Client: The target is a Roadblock/LAMTOR2 domain-containing protein from Roseovarius: MNIAEYLDQMRRDIPDCSLVSFGDLRTGLSLRASAADPLRQDQLEEILQHAAFTFSVSDALAATGETETADQQSAIVARPQGVLIFVRSPDEPSDVICCLCRDATAETRVVNGANKLFHGMAGGS

The starting nanobody, numbered sequentially, is: EVQLQASGGGFVQPGGSLRLSCAASGSLSSLNLVGWFRQAPGKEREFVSAIRVRGSSTSYYADSVKGRFTISRDNSKNTVYLQMNSLRAEDTATYYCAPIKIRPGSFILYYWGQGTQVTVSS

Modelled complex:
Amino acid sequence: MNIAEYLDQMRRDIPDCSLVSFGDLRTGLSLRASAADPLRQDQLEEILQHAAFTFSVSDALAATGETETADQQSAIVARPQGVLIFVRSPDEPSDVICCLCRDATAETRVVNGANKLFHGMAGGS
Amino acid sequence: EVQLQASGGGFVQPGGSLRLSCAASGSLSSLNLVGWFRQAPGKEREFVSAIRVRGSSTSYYADSVKGRFTISRDNSKNTVYLQMNSLRAEDTATYYCAPIKIRPGSFILYYWGQGTQVTVSS
């Protein structure tokens, strides 16, 4: 199963999820996306910028002594009309899955789906 | 839940000072941290400062503002303050305050409040 097919399956398997994208936090490039409604490349890159910023805040707090933020793999941006859920790979932290969901109840499914993808990539699949 | 409202922005000359306020609709001690963020037109949003509002008061600063800005809290007034000194043109931005929630394995930012405009003009 290629990455594009996997992202489609992941989006369909997560209730009320309208976007699953895979991108690179270091370069800011969105590499693949599955969306319920078509998104422009600049919209996908904006979401990736949100992910990078959110993790940078978590990392900055950890670096200054906030131990509860150490090694955070996932992050959430909460909004009145929905949430962005971000998961970075523990083995390649520039790799990130970004999801747009109705609410944070999707977090566990997003984390599990992202980790399956990341582990498959790390194992040479 | 607890809402945060930023205020106190305005016009100031380079080298000047402003104090921003972040007023909570309820008890500050019901939150973990309160953060200040800013965004200039055409620029990405950036982290400015954060303070622990429950328990011991621990403060965090971005390198770009360290030594110039001071974050503080007054839990009796349910307000967090950002004292901005030695302001520069590059500090011009809309400033936002927001709750930060830390969970095991997860980090949550809340992004839906109105900001307050700070303009530093020469």

Consultant: All structures and binding outcomes here are computed estimates, untested by experiment.

Client: Rank binder Phe107 to Trp against the starting design: which binds more strongly?

Consultant: The starting design, by prediction. In CDR3, Phe107 lies against target Thr54, Val57, Ser58, Leu61 and Ala75, with backbone hydrogen bonds to Ser74 and Ile76. Trp trades Leu61 for Gln72 and loses the Ser74 bond, suggesting that its bulk disturbs the backbone pairing.

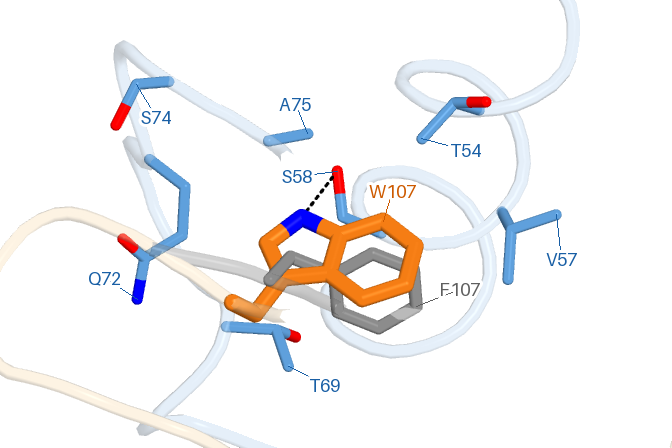
Phe107 to Trp near target Val57 and Ser74, with the old side chain gray, the new orange and target residues blue. The close-ups each come from a single predicted structure, whose polar contacts are dashed; only those that persist from model to model count as bonds in the text.

Client: Tighter or looser after Leu33 to Tyr, Leu109 to Tyr and Tyr111 to Arg?

Consultant: Looser, the predictions say. Tyr33 in CDR1 only grazes the target. Tyr109 gives up leucine's contacts with target Phe53 and Thr54, and both 109 and 111 lose their backbone bonds to target Ala78, so this end of CDR3 seems to peel away.

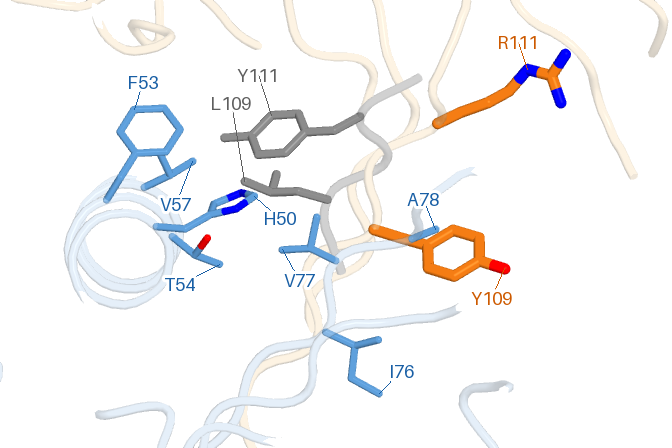
Leu109 to Tyr and Tyr111 to Arg near target Phe53 and Ala78.

Client: Do Pro104 to Gly and Phe107 to Gln do anything to binding?

Consultant: Yes, predicted binding weakens greatly. Gly104 loses a faint contact with target Gln72. Polar Gln107 leaves the target helix to hydrogen-bond with target Glu107, forfeiting both backbone bonds. Lost hydrophobic burial and a floppier loop could each contribute.

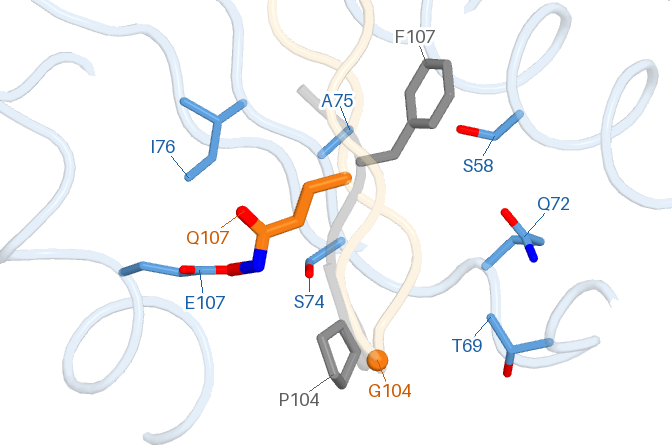
Pro104 to Gly and Phe107 to Gln near target Gln72 and Glu107.

Client: Would it bind better or worse after Arg52 to Leu, Gly105 to Pro and Tyr110 to Pro?

Consultant: Much worse, in the models. Leu52 in CDR2 cannot keep the salt bridge to target Glu66, and Pro110 hardly reaches target Ala78. Pro105, lacking an amide hydrogen, loses one of glycine's bonds to target Ser74. New hydrogen bonds elsewhere apparently don't compensate.

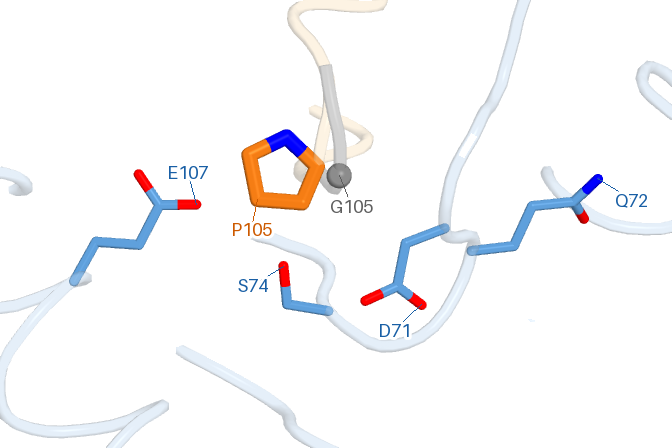
Gly105 to Pro near target Gln72 and Ser74.

Client: Does the Phe107 to Leu variant bind more tightly than the starting design?

Consultant: Yes, it is predicted to, and it becomes the working design. Leu keeps both backbone bonds, though its close side-chain contacts shrink to target Ser58. Binder Gly105 gains a backbone bond to target Gln73, so a smaller hydrophobic residue may let the loop settle better.

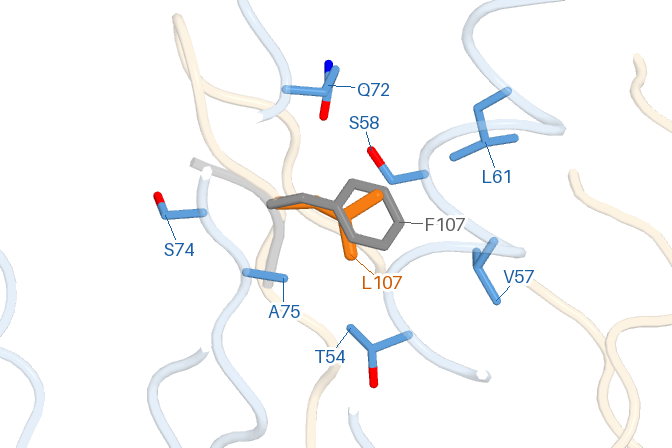
Phe107 to Leu near target Ser58 and Ser74.

Client: Rank Ile102 to Leu, Leu109 to Val and Tyr110 to Arg against the working design.

Consultant: The working design is predicted to be far stronger. Leu102 leans more on target Leu61, but Arg110 has little contact with target Ala78. Val109 keeps its backbone bonds yet loses target Phe53 and Thr54, probably because it is too short.

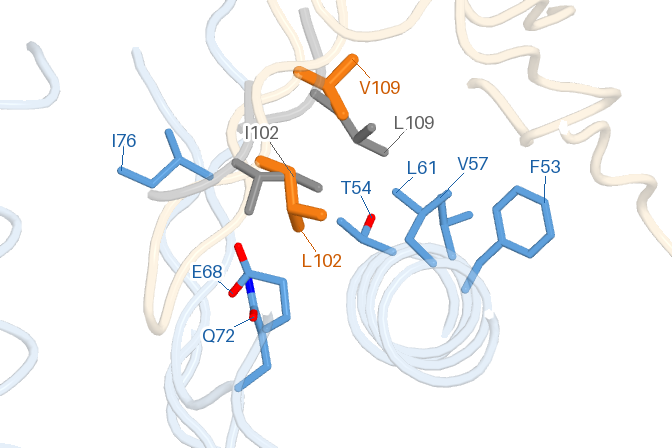
Ile102 to Leu and Leu109 to Val near target Leu61 and Phe53.

Client: Tighter or looser after Thr58 to Pro and Tyr111 to Thr?

Consultant: Tighter, by prediction, and both carry forward. Pro58 in CDR2 skims target Glu66, as threonine does. Thr111 retains target Arg79 and the Ala78 backbone bond while releasing Pro80. Threonine suits strands, but the contacts don't explain the gain.

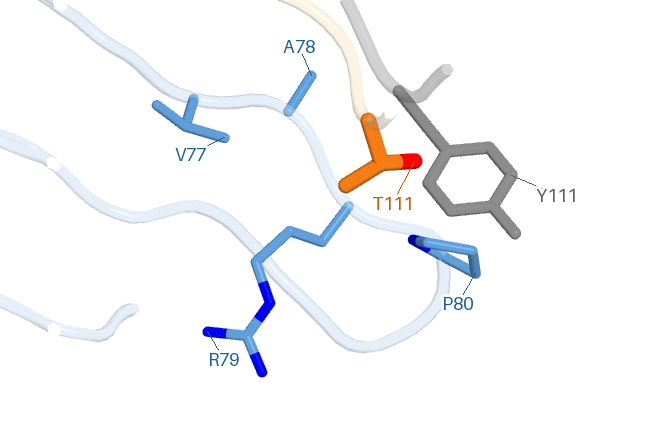
Tyr111 to Thr near target Ala78, Arg79 and Pro80.

Client: Do Ser106 to Gly and Tyr110 to Ile affect binding?

Consultant: Yes, modelled binding falls sharply. Gly106 loses serine's hydrogen bonds to target Gln72 and Glu107, while Ile110 scarcely meets target Ala78. Either the missing hydroxyl or the missing ring could matter.

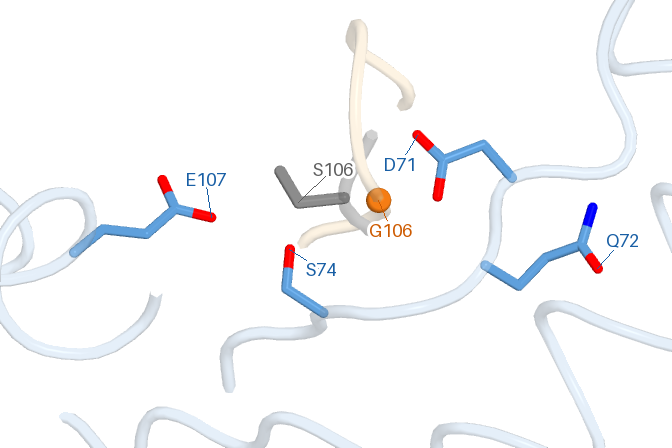
Ser106 to Gly near target Gln72 and Glu107.

Client: Better or worse after Leu107 to Tyr and Leu109 to Glu?

Consultant: Far worse, by prediction. Tyr107 touches more of the target helix but, like Trp, loses the Ser74 backbone bond. Glu109 abandons target Phe53, Thr54 and Val57, a largely nonpolar patch that probably disfavors charge.

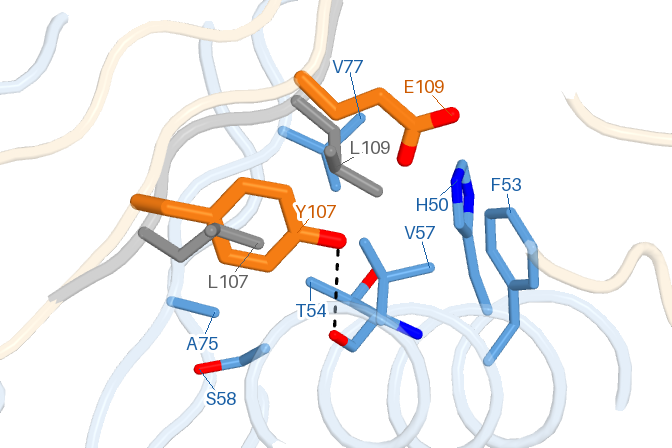
Leu107 to Tyr and Leu109 to Glu near target Phe53, Thr54 and Val57.

Client: Does Ile102 to Leu alone bind more tightly than the working design?

Consultant: No, about as tightly in the models, so Ile stays. Contact with target Leu61 fades to a brush with Leu61 and Gln72. This tolerance suggests that Val109, Arg110 or both drive the earlier loss involving Leu102.

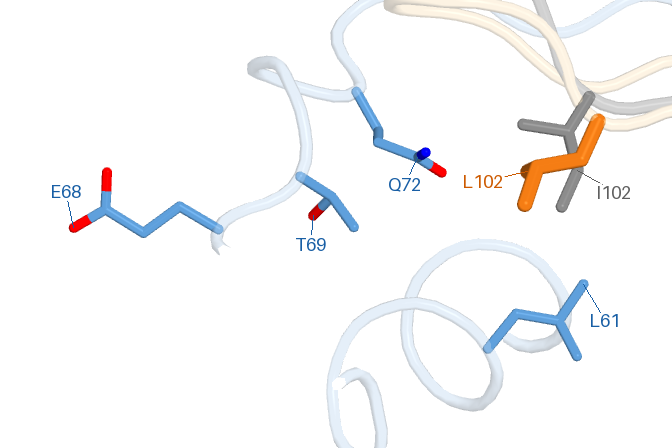
Ile102 to Leu near target Leu61 and Gln72.

Client: Rank Arg103 to Phe with Leu109 to Asp against the working design.

Consultant: The working design is expected to bind far more strongly. The variant has no reliable modelled placement, so its contacts are unknown. Chemically, Phe cannot replace arginine's salt bridge to target Glu107, and Asp brings charge to the nonpolar patch.

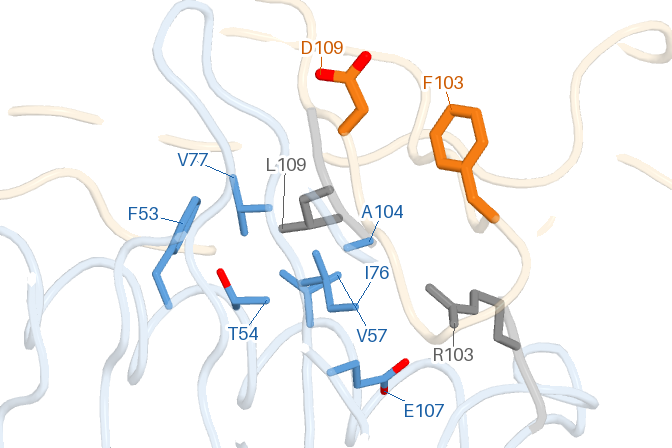
Arg103 to Phe and Leu109 to Asp near target Glu107 and Phe53.

Client: Tighter or looser after Ile102 to Val, Arg103 to Gln and Thr111 to Asp?

Consultant: Neither, by prediction, so none is kept. Val102 moves from target Leu61 to Thr69, and Asp111 preserves threonine's contacts. Gln103 keeps the backbone bond to target Gln72 but loses the salt bridge, which therefore looks dispensable in this combination.

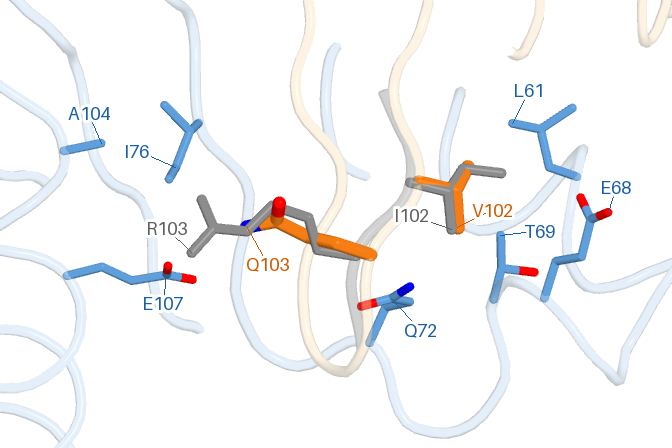
Ile102 to Val and Arg103 to Gln near target Thr69 and Glu107.

Client: Does Pro58 to Gly do anything?

Consultant: Not really; it is predicted to be neutral, and Pro stays. Only a glancing contact with target Glu66 disappears. That hints that Thr111 matters more than Pro58 in their joint gain.

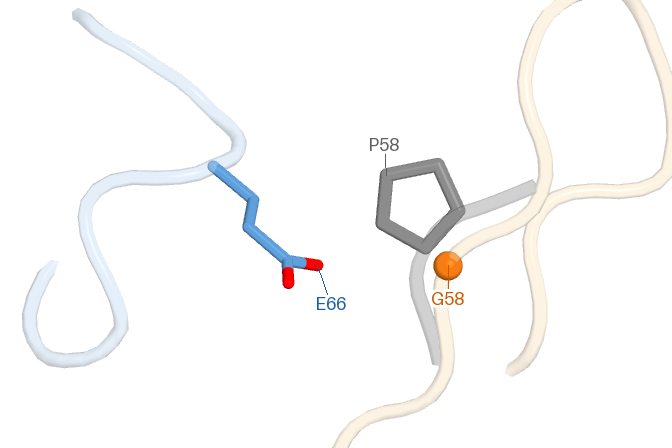
Pro58 to Gly near target Glu66.

Client: Better or worse after Thr111 to Met?

Consultant: Worse, according to the models. Met keeps target Ala78 and Arg79 and adds Pro80, as Tyr does, while binder Arg45 loses target Glu46 and His50. A long side chain here may nudge the framework out of position.

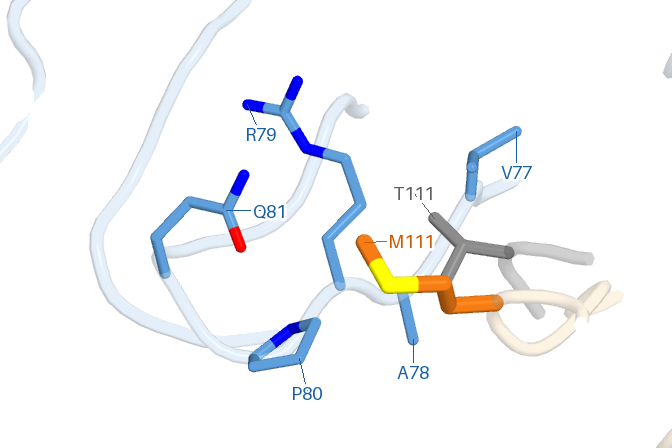
Thr111 to Met near target Arg79 and Pro80.

Client: Does the variant with Arg52 to Asn and Ser106 to Arg bind more tightly?

Consultant: No, less tightly, by prediction. Asn52 loses salt bridges to target Glu66 and Glu68. Arg106 forms one with target Glu107, but binder Arg103 loses its own, so the two arginines may compete.

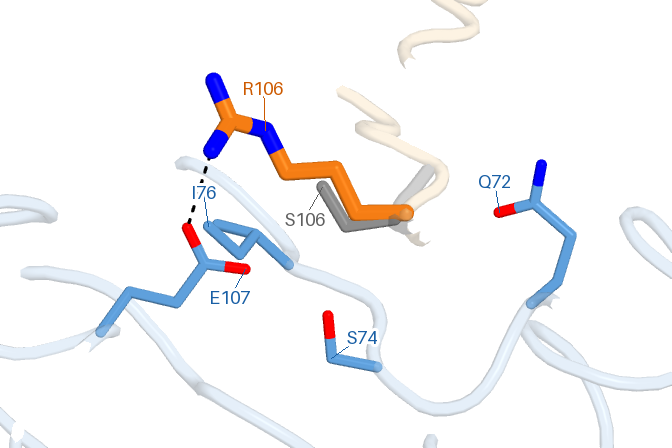
Ser106 to Arg near target Glu107.

Client: Rank Leu107 to Tyr, Tyr110 to Leu and Thr111 to Ile against the working design.

Consultant: The working design looks far stronger in the models. The binder shifts: Tyr107 leaves target Ser58 for Glu107, Leu110 takes over the backbone bonds to target Ile76 and Ala78, and Ile111 merely rests against Ala78. CDR3 seems to slip by one residue.

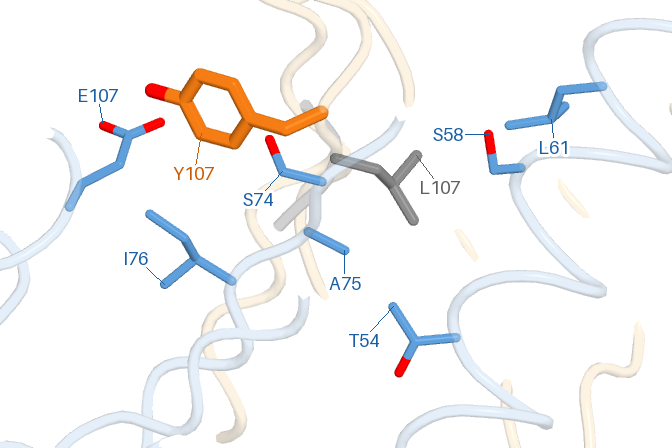
Leu107 to Tyr near target Ser58, Ile76 and Glu107.

Client: Tighter or looser after Arg52 to Asn, Ile102 to Val and Ser106 to Thr?

Consultant: Tighter, by prediction, and all three are kept. Asn52 again loses its salt bridges, and Val102 trades target Leu61 for Thr69. Thr106 keeps the hydrogen bond to target Glu107, swaps the Gln72 bond for one to Ser74, and touches Ile76. Its hydroxyl and extra methyl plausibly help, though no variant isolates it.

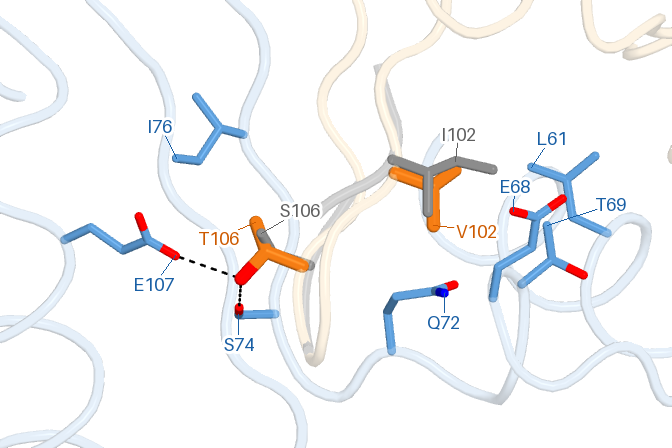
Ile102 to Val and Ser106 to Thr near target Thr69, Ser74, Ile76 and Glu107.

Client: Which design is best overall?

Consultant: That last variant, predicted to bind far better than the start, with a confidently modelled interface. It carries Asn52, Pro58, Val102, Thr106, Leu107 and Thr111: EVQLQASGGGFVQPGGSLRLSCAASGSLSSLNLVGWFRQAPGKEREFVSAINVRGSSPSYYADSVKGRFTISRDNSKNTVYLQMNSLRAEDTATYYCAPIKVRPGTLILYTWGQGTQVTVSS

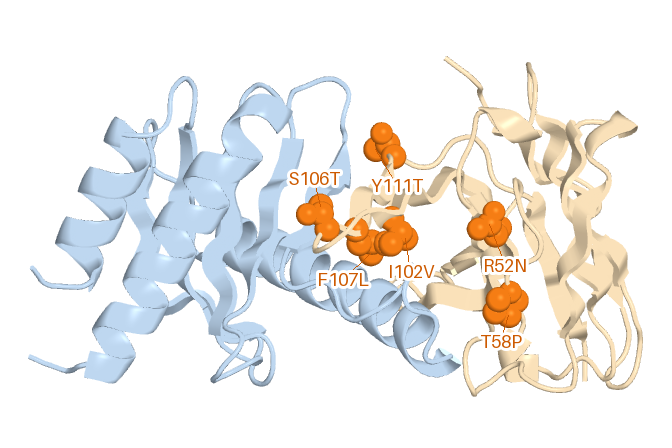
The final complex, target pale blue and binder pale orange, with substituted side chains as orange spheres.

Client: What does this target want from a binder?

Consultant: The predictions favor a CDR3 whose backbone, at 105, 107, 109 and 111, pairs with the target from Gln73 to Ala78. Framework Phe37, Arg45, Phe47 and Tyr60 cover the neighboring target helix.

On the binder, they favor leucine at 107 and 109 against that helix, a small hydroxyl-bearing residue at 106 facing target Glu107, and a compact residue at 111. Gly105 and Tyr110 seem worth keeping, although their replacements always come with other substitutions. Positions 58 and 102 look tolerant, and the salt bridges from 52 and 103 appear optional.

They disfavor Trp at 107 and Met at 111. Judging from combined substitutions, they also argue against Tyr or Gln at 107, charged, shorter or aromatic residues at 109, and prolines in the pairing stretch. Extra side-chain contact seems a poor trade for disturbed backbone pairing.